Scientist: How does a small protein grip an exposed helix that mixes greasy, polar and charged side chains? That is the problem posed by this site on hypoxanthine phosphoribosyltransferase from Cytophagales.

The target sequence is: MKKEIQLHNRYFELFLDATTIQDKVKELAEQIKKDYAGKPLVLLCVLSGAFRFAADLARYLDDATEIAFIKVQSYEGIMSSGLVREQLAATVNLSGKHVLLVEDIVDTGTTIHYLMGKLYQKAPASLKVATLLFKPEALKQAVELHYVGFEIPNHFVVGYGLDYEEQGRCLNDLYILKA

The starting minibinder, 75 residues long, is: DPLRDMLAFYRGNTAAFEAFERFARALARALDDPGYTEEQFRALARDLPGFDLDFLQDLRNNPERVRRALEIIDE

Colleague: It has to offer those groups something that repays the water they lose. Every structure and outcome we discuss comes from computation, not measurement. Each variant makes one swap in the template, meaning the best design so far.

Scientist: Summarise the binding consequence of isoleucine in place of the binder's Phe9.

Colleague: Reduced binding is predicted, so the starting design stays the template. From the binder's first helix, Phe9 lies against target His113, Met116, Gly117 and Tyr120. Isoleucine keeps the others but loses Gly117. Glycine leaves a shallow hollow on a helix, which a flat ring probably covers better than a short, branched chain.

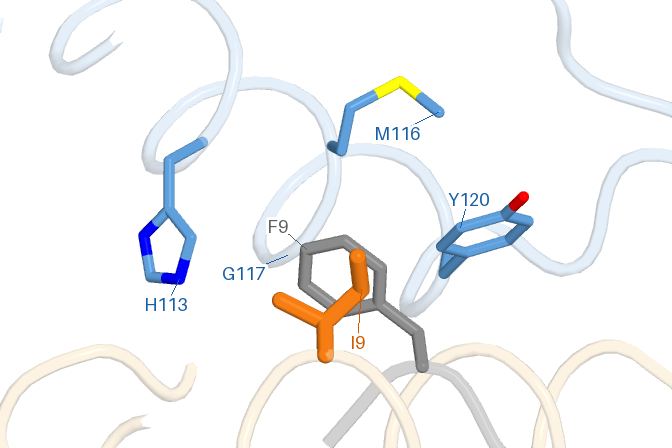
Isoleucine (orange) in place of binder Phe9 (gray), with target His113, Met116, Gly117 and Tyr120 in blue. Each close-up shows one of several predicted models, with close polar atoms joined by dashes; some don't hold up in repeat predictions, and the text doesn't count them.

Scientist: What is the expected affinity change with phenylalanine in place of Tyr10?

Colleague: An increase, and this becomes the template. Both rings rest on target Gly117 from the first helix, but phenylalanine gives up tyrosine's hydrogen bond to target Gln121. The contacts alone don't explain the gain; perhaps stripping water from the hydroxyl costs more than its bond returns.

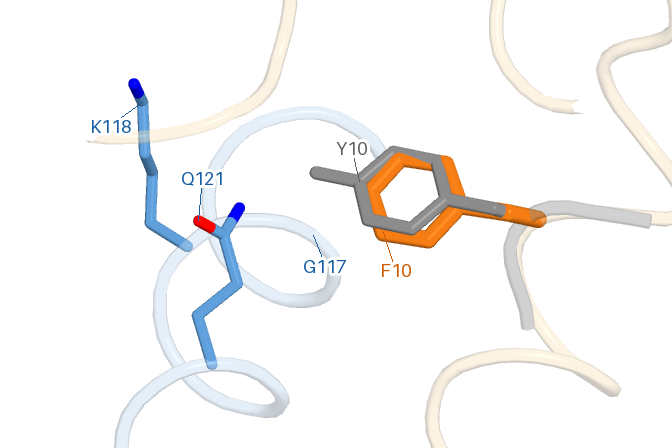
Phenylalanine in place of binder Tyr10, with target Gly117, Lys118 and Gln121.

Scientist: What does asparagine in place of Asp5 do to the binder's affinity?

Colleague: Nothing meaningful; predicted affinity holds steady, and the template keeps Asp5. Either side chain leans from the first helix onto target Tyr120. They are similar in size, which suggests that this contact doesn't depend on charge.

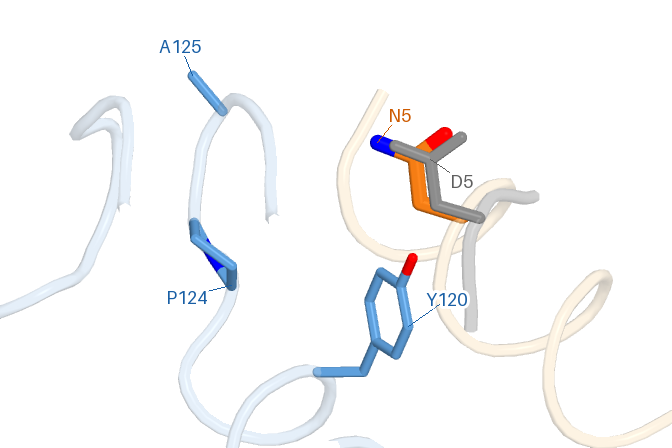
Asparagine in place of binder Asp5, with target Tyr120, Pro124 and Ala125.

Scientist: Does serine in place of Met6 leave binding intact?

Colleague: No, it severely impairs predicted binding, so Met6 stays. This first-helix methionine presses against target Tyr120, whereas the serine variant cannot be placed reliably on the target. A small polar group probably cannot replace that long hydrophobic chain, and serine also tends to destabilise helices.

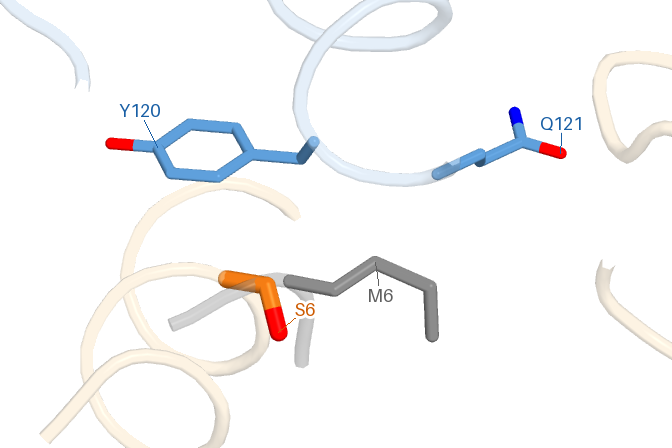
Serine in place of binder Met6, with target Tyr120 and Gln121.

Scientist: What is the consequence for binding of serine in place of Gly50?

Colleague: Enhanced binding is predicted, and Ser50 joins Phe10 in the template. With either residue, this loop position hydrogen-bonds through its backbone to target Gln121, so no new contact there accounts for the result. Serine is less flexible than glycine and may help hold the loop in its binding shape.

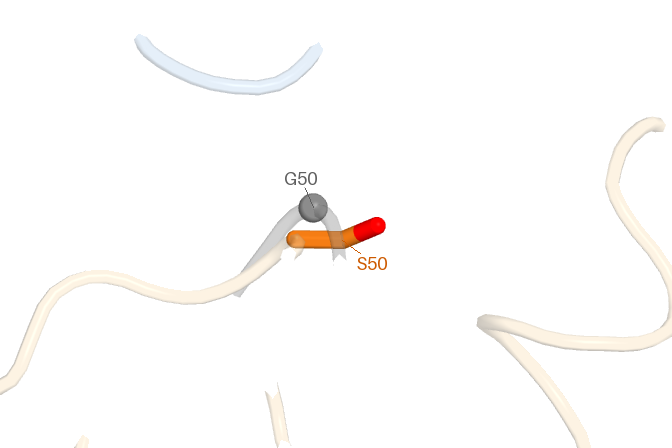
Serine in place of binder Gly50, with no target residue near enough to be shown.

Scientist: How is affinity expected to change with glycine in place of Asp5?

Colleague: It decreases, and Asp5 remains. Glycine only grazes target Tyr120, and elsewhere the binder's Asp52 loses its salt bridge to target Lys122. Since asparagine is tolerated, position 5 seems to need a side chain to meet the tyrosine, steady the helix, or both.

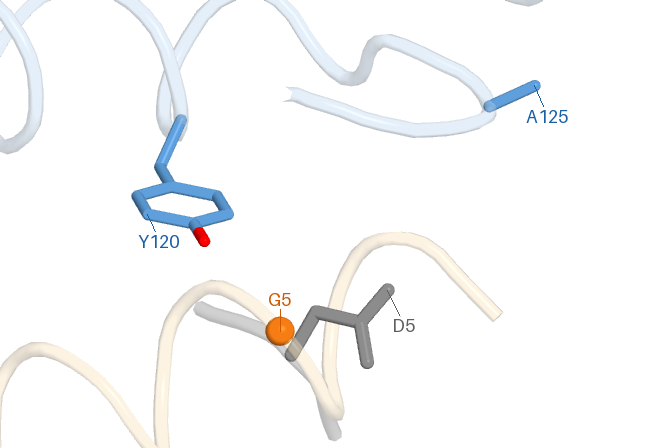
Glycine in place of binder Asp5, with target Tyr120 and Ala125.

Scientist: What does glutamate in place of Ser50 do to affinity?

Colleague: Nothing of note in the prediction, so the template keeps Ser50. The backbone hydrogen bond to target Gln121 persists, and the carboxylate gains no salt bridge. That such different residues do equally well fits the idea that the benefit lies in replacing glycine.

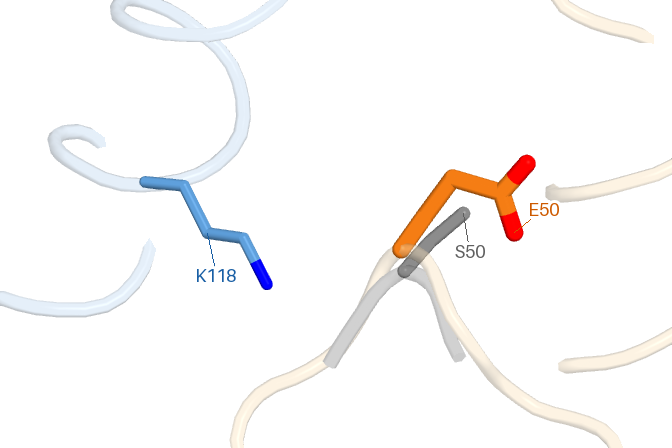
Glutamate in place of binder Ser50, with target Lys118.

Scientist: Is binding left intact by threonine in place of Asp52?

Colleague: No, modelled binding is impaired, and Asp52 stays. This loop aspartate forms salt bridges with target Lys118 and Lys122, while its backbone bonds to target Gln121. Neutral threonine retains only the backbone bond, so lost charge pairing is the likely cause.

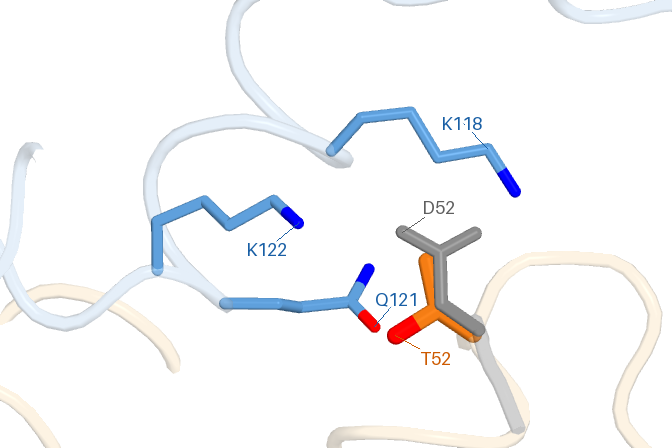
Threonine in place of binder Asp52, with target Lys118, Gln121 and Lys122.

Scientist: Sum up the effect of aspartate in place of Asn13.

Colleague: Stronger predicted binding, and Asp13 is carried into the template. In the loop after the binder's first helix, asparagine only brushes target His113. Aspartate settles against that histidine and hydrogen-bonds to it. A carboxylate is a stronger acceptor than an amide, which may suit the ring, particularly if it carries some positive charge.

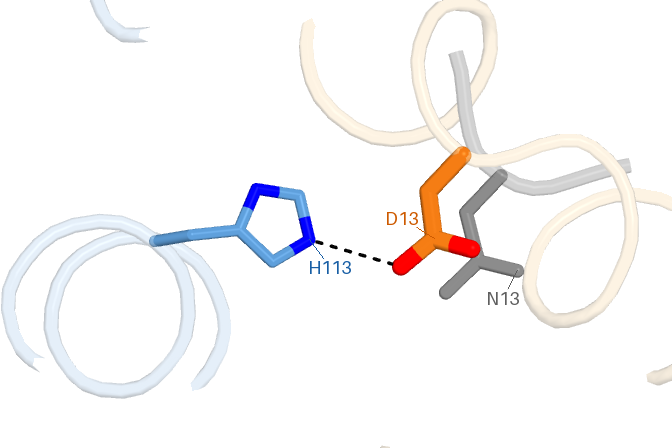
Aspartate in place of binder Asn13, with target His113.

Scientist: What affinity change is expected from tyrosine in place of Phe9?

Colleague: A decrease, so Phe9 stays. Tyrosine still covers target His113, Met116, Gly117 and Tyr120, and even adds hydrogen bonds to the side chain and backbone of His113. The loss isn't evident from those contacts. As at position 10, burying a hydroxyl may cost more than it earns.

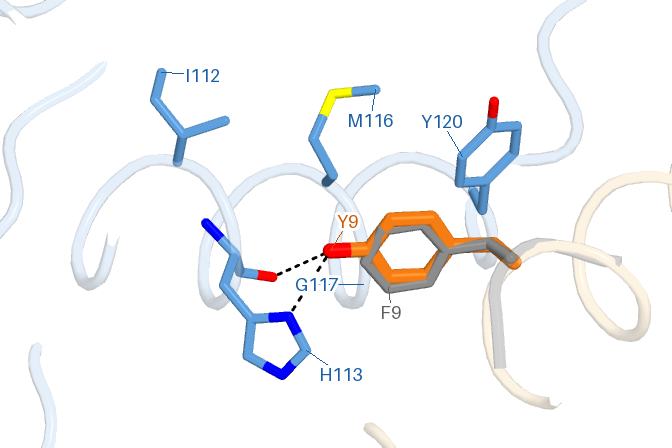
Tyrosine in place of binder Phe9, with target Ile112, His113, Met116, Gly117 and Tyr120.

Scientist: What does histidine in place of Asp13 do to affinity?

Colleague: It lowers the predicted affinity, and the template retains Asp13. Histidine also touches and hydrogen-bonds to target His113, so the contacts don't distinguish them. With both asparagine and histidine behind aspartate, negative charge is a plausible advantage here.

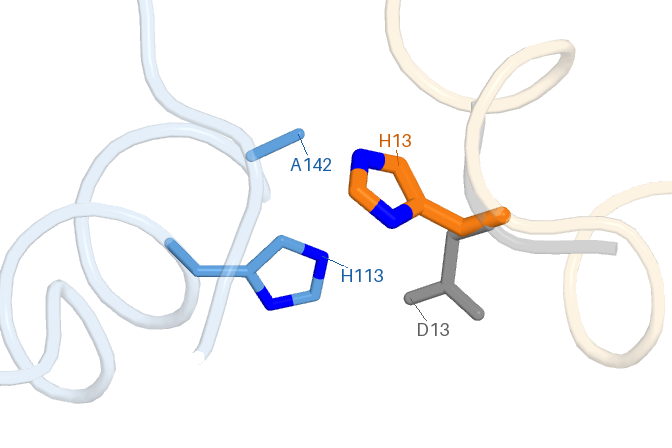
Histidine in place of binder Asp13, with target His113 and Ala142.

Scientist: Does asparagine in place of Arg46 leave binding intact?

Colleague: Yes, computed binding is essentially untouched, and the template is unchanged. Position 46 sits in the binder's third helix, where neither residue makes lasting contact with the target, so there is presumably little to lose.

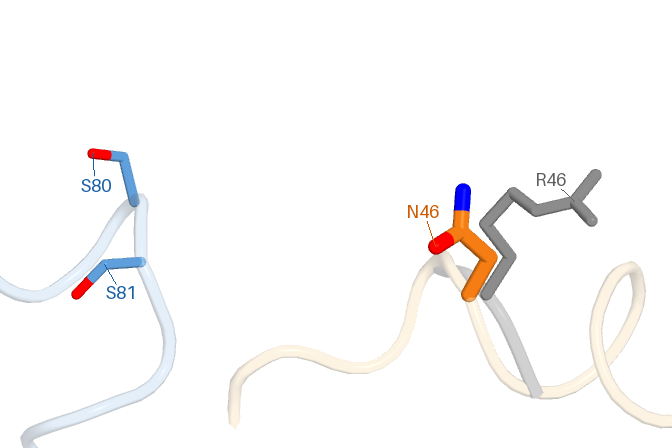
Asparagine in place of binder Arg46, with target Ser80 and Ser81.

Scientist: With Phe10, Ser50 and Asp13 now present, what is the consequence of isoleucine in place of Phe9?

Colleague: Greatly reduced binding is predicted, so Phe9 remains. Phenylalanine spans target His113, Met116, Gly117 and Tyr120, while this isoleucine variant has no dependable bound arrangement. The accumulated swaps apparently cannot compensate for the ring, though the contacts don't say why the penalty is larger on this template.

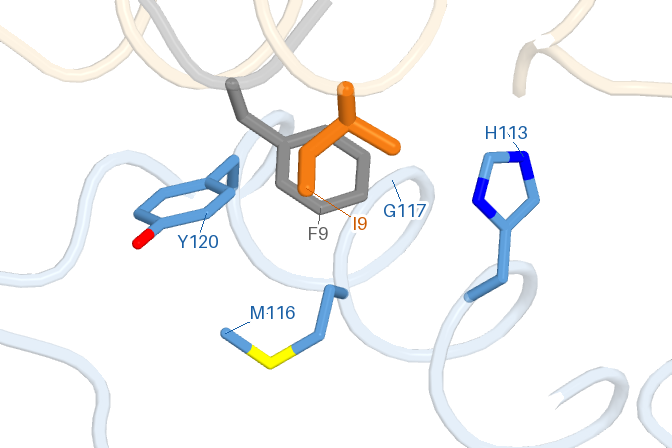
Isoleucine in place of binder Phe9, with target His113, Met116, Gly117 and Tyr120.

Scientist: What is the expected affinity change with threonine in place of Arg46?

Colleague: None to speak of, and Arg46 is kept. Threonine, like arginine and asparagine, forms no persistent contact with the target. This position seems indifferent to length and charge, at least among these polar residues.

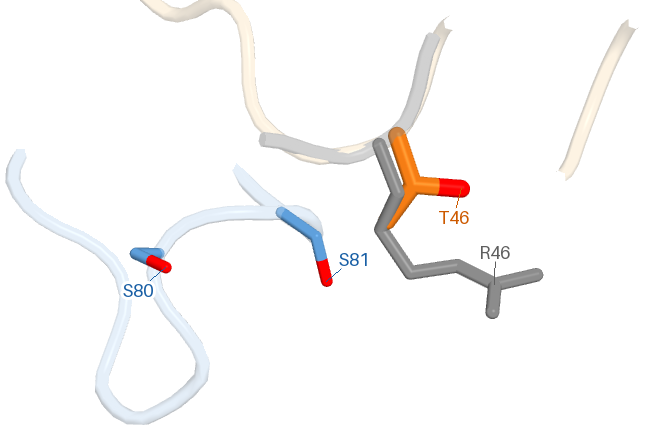
Threonine in place of binder Arg46, with target Ser80 and Ser81.

Scientist: What does leucine in place of Phe10 do to affinity?

Colleague: It lowers predicted affinity sharply, so Phe10 stays. The ring rests on target Gly117, but leucine finds no stable hold. The binder's Met6 also loses contact with target Gln121, and its Pro49 loses a backbone hydrogen bond to target Lys118. Being hydrophobic is apparently not enough; the ring may help seat both the helix and the loop.

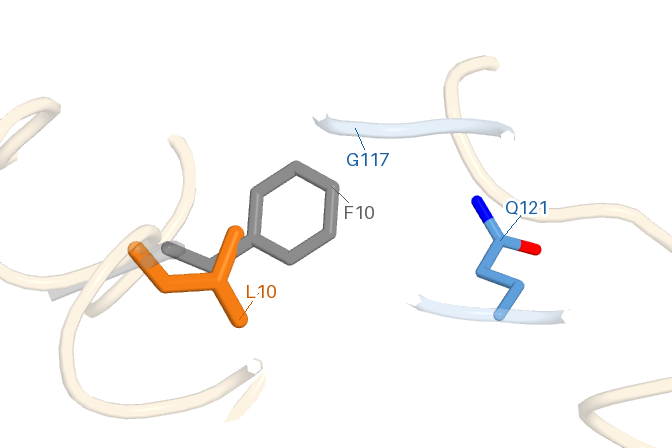
Leucine in place of binder Phe10, with target Gly117 and Gln121.

Scientist: Which design ranks best overall?

Colleague: The one with phenylalanine in place of Tyr10, aspartate in place of Asn13 and serine in place of Gly50. It is predicted to bind far better than the starting design, and its interface is modelled with confidence.

Its sequence is: DPLRDMLAFFRGDTAAFEAFERFARALARALDDPGYTEEQFRALARDLPSFDLDFLQDLRNNPERVRRALEIIDE

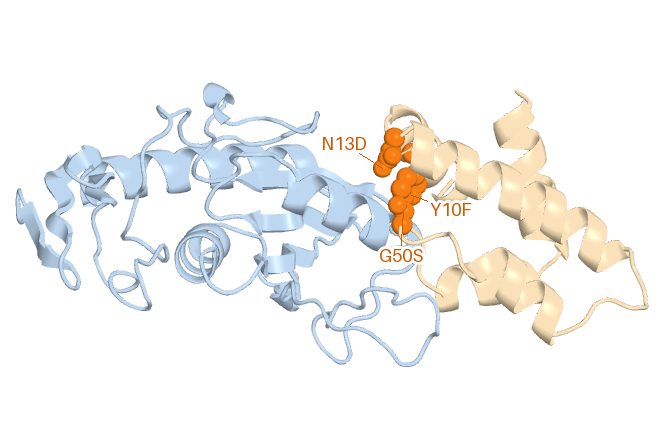
The whole final complex, with the target pale blue, the binder pale orange and the changed side chains Phe10, Asp13 and Ser50 as orange spheres.

Scientist: So what does this target want from a binder?

Colleague: The predictions favor a hydrophobic face against the target helix. Binder Phe9 and Phe10 cover target Gly117, with Phe9 also reaching His113, Met116 and Tyr120, while binder Met6 meets target Tyr120 and Gln121. Binder Pro2 touches target Ala123, and binder Phe51 and Phe55 lie against target Gln121, though no variant tests those three.

Around that face, they favor carboxylates: binder Asp13 for target His113, and binder Asp52 for target Lys118 and Lys122. Aspartate or asparagine serves at binder position 5. The binder's loop offers backbone hydrogen bonds from positions 49, 50 and 52, with serine or glutamate preferred over glycine at 50. Position 46 appears to matter little.

They disfavor glycine at binder positions 5 and 50, giving up the negative charge at 13 or 52, and tyrosine at 9 or 10, despite its extra hydrogen bonding. Above all, they argue against shrinking Met6 to serine or trading Phe9 or Phe10 for a branched aliphatic side chain.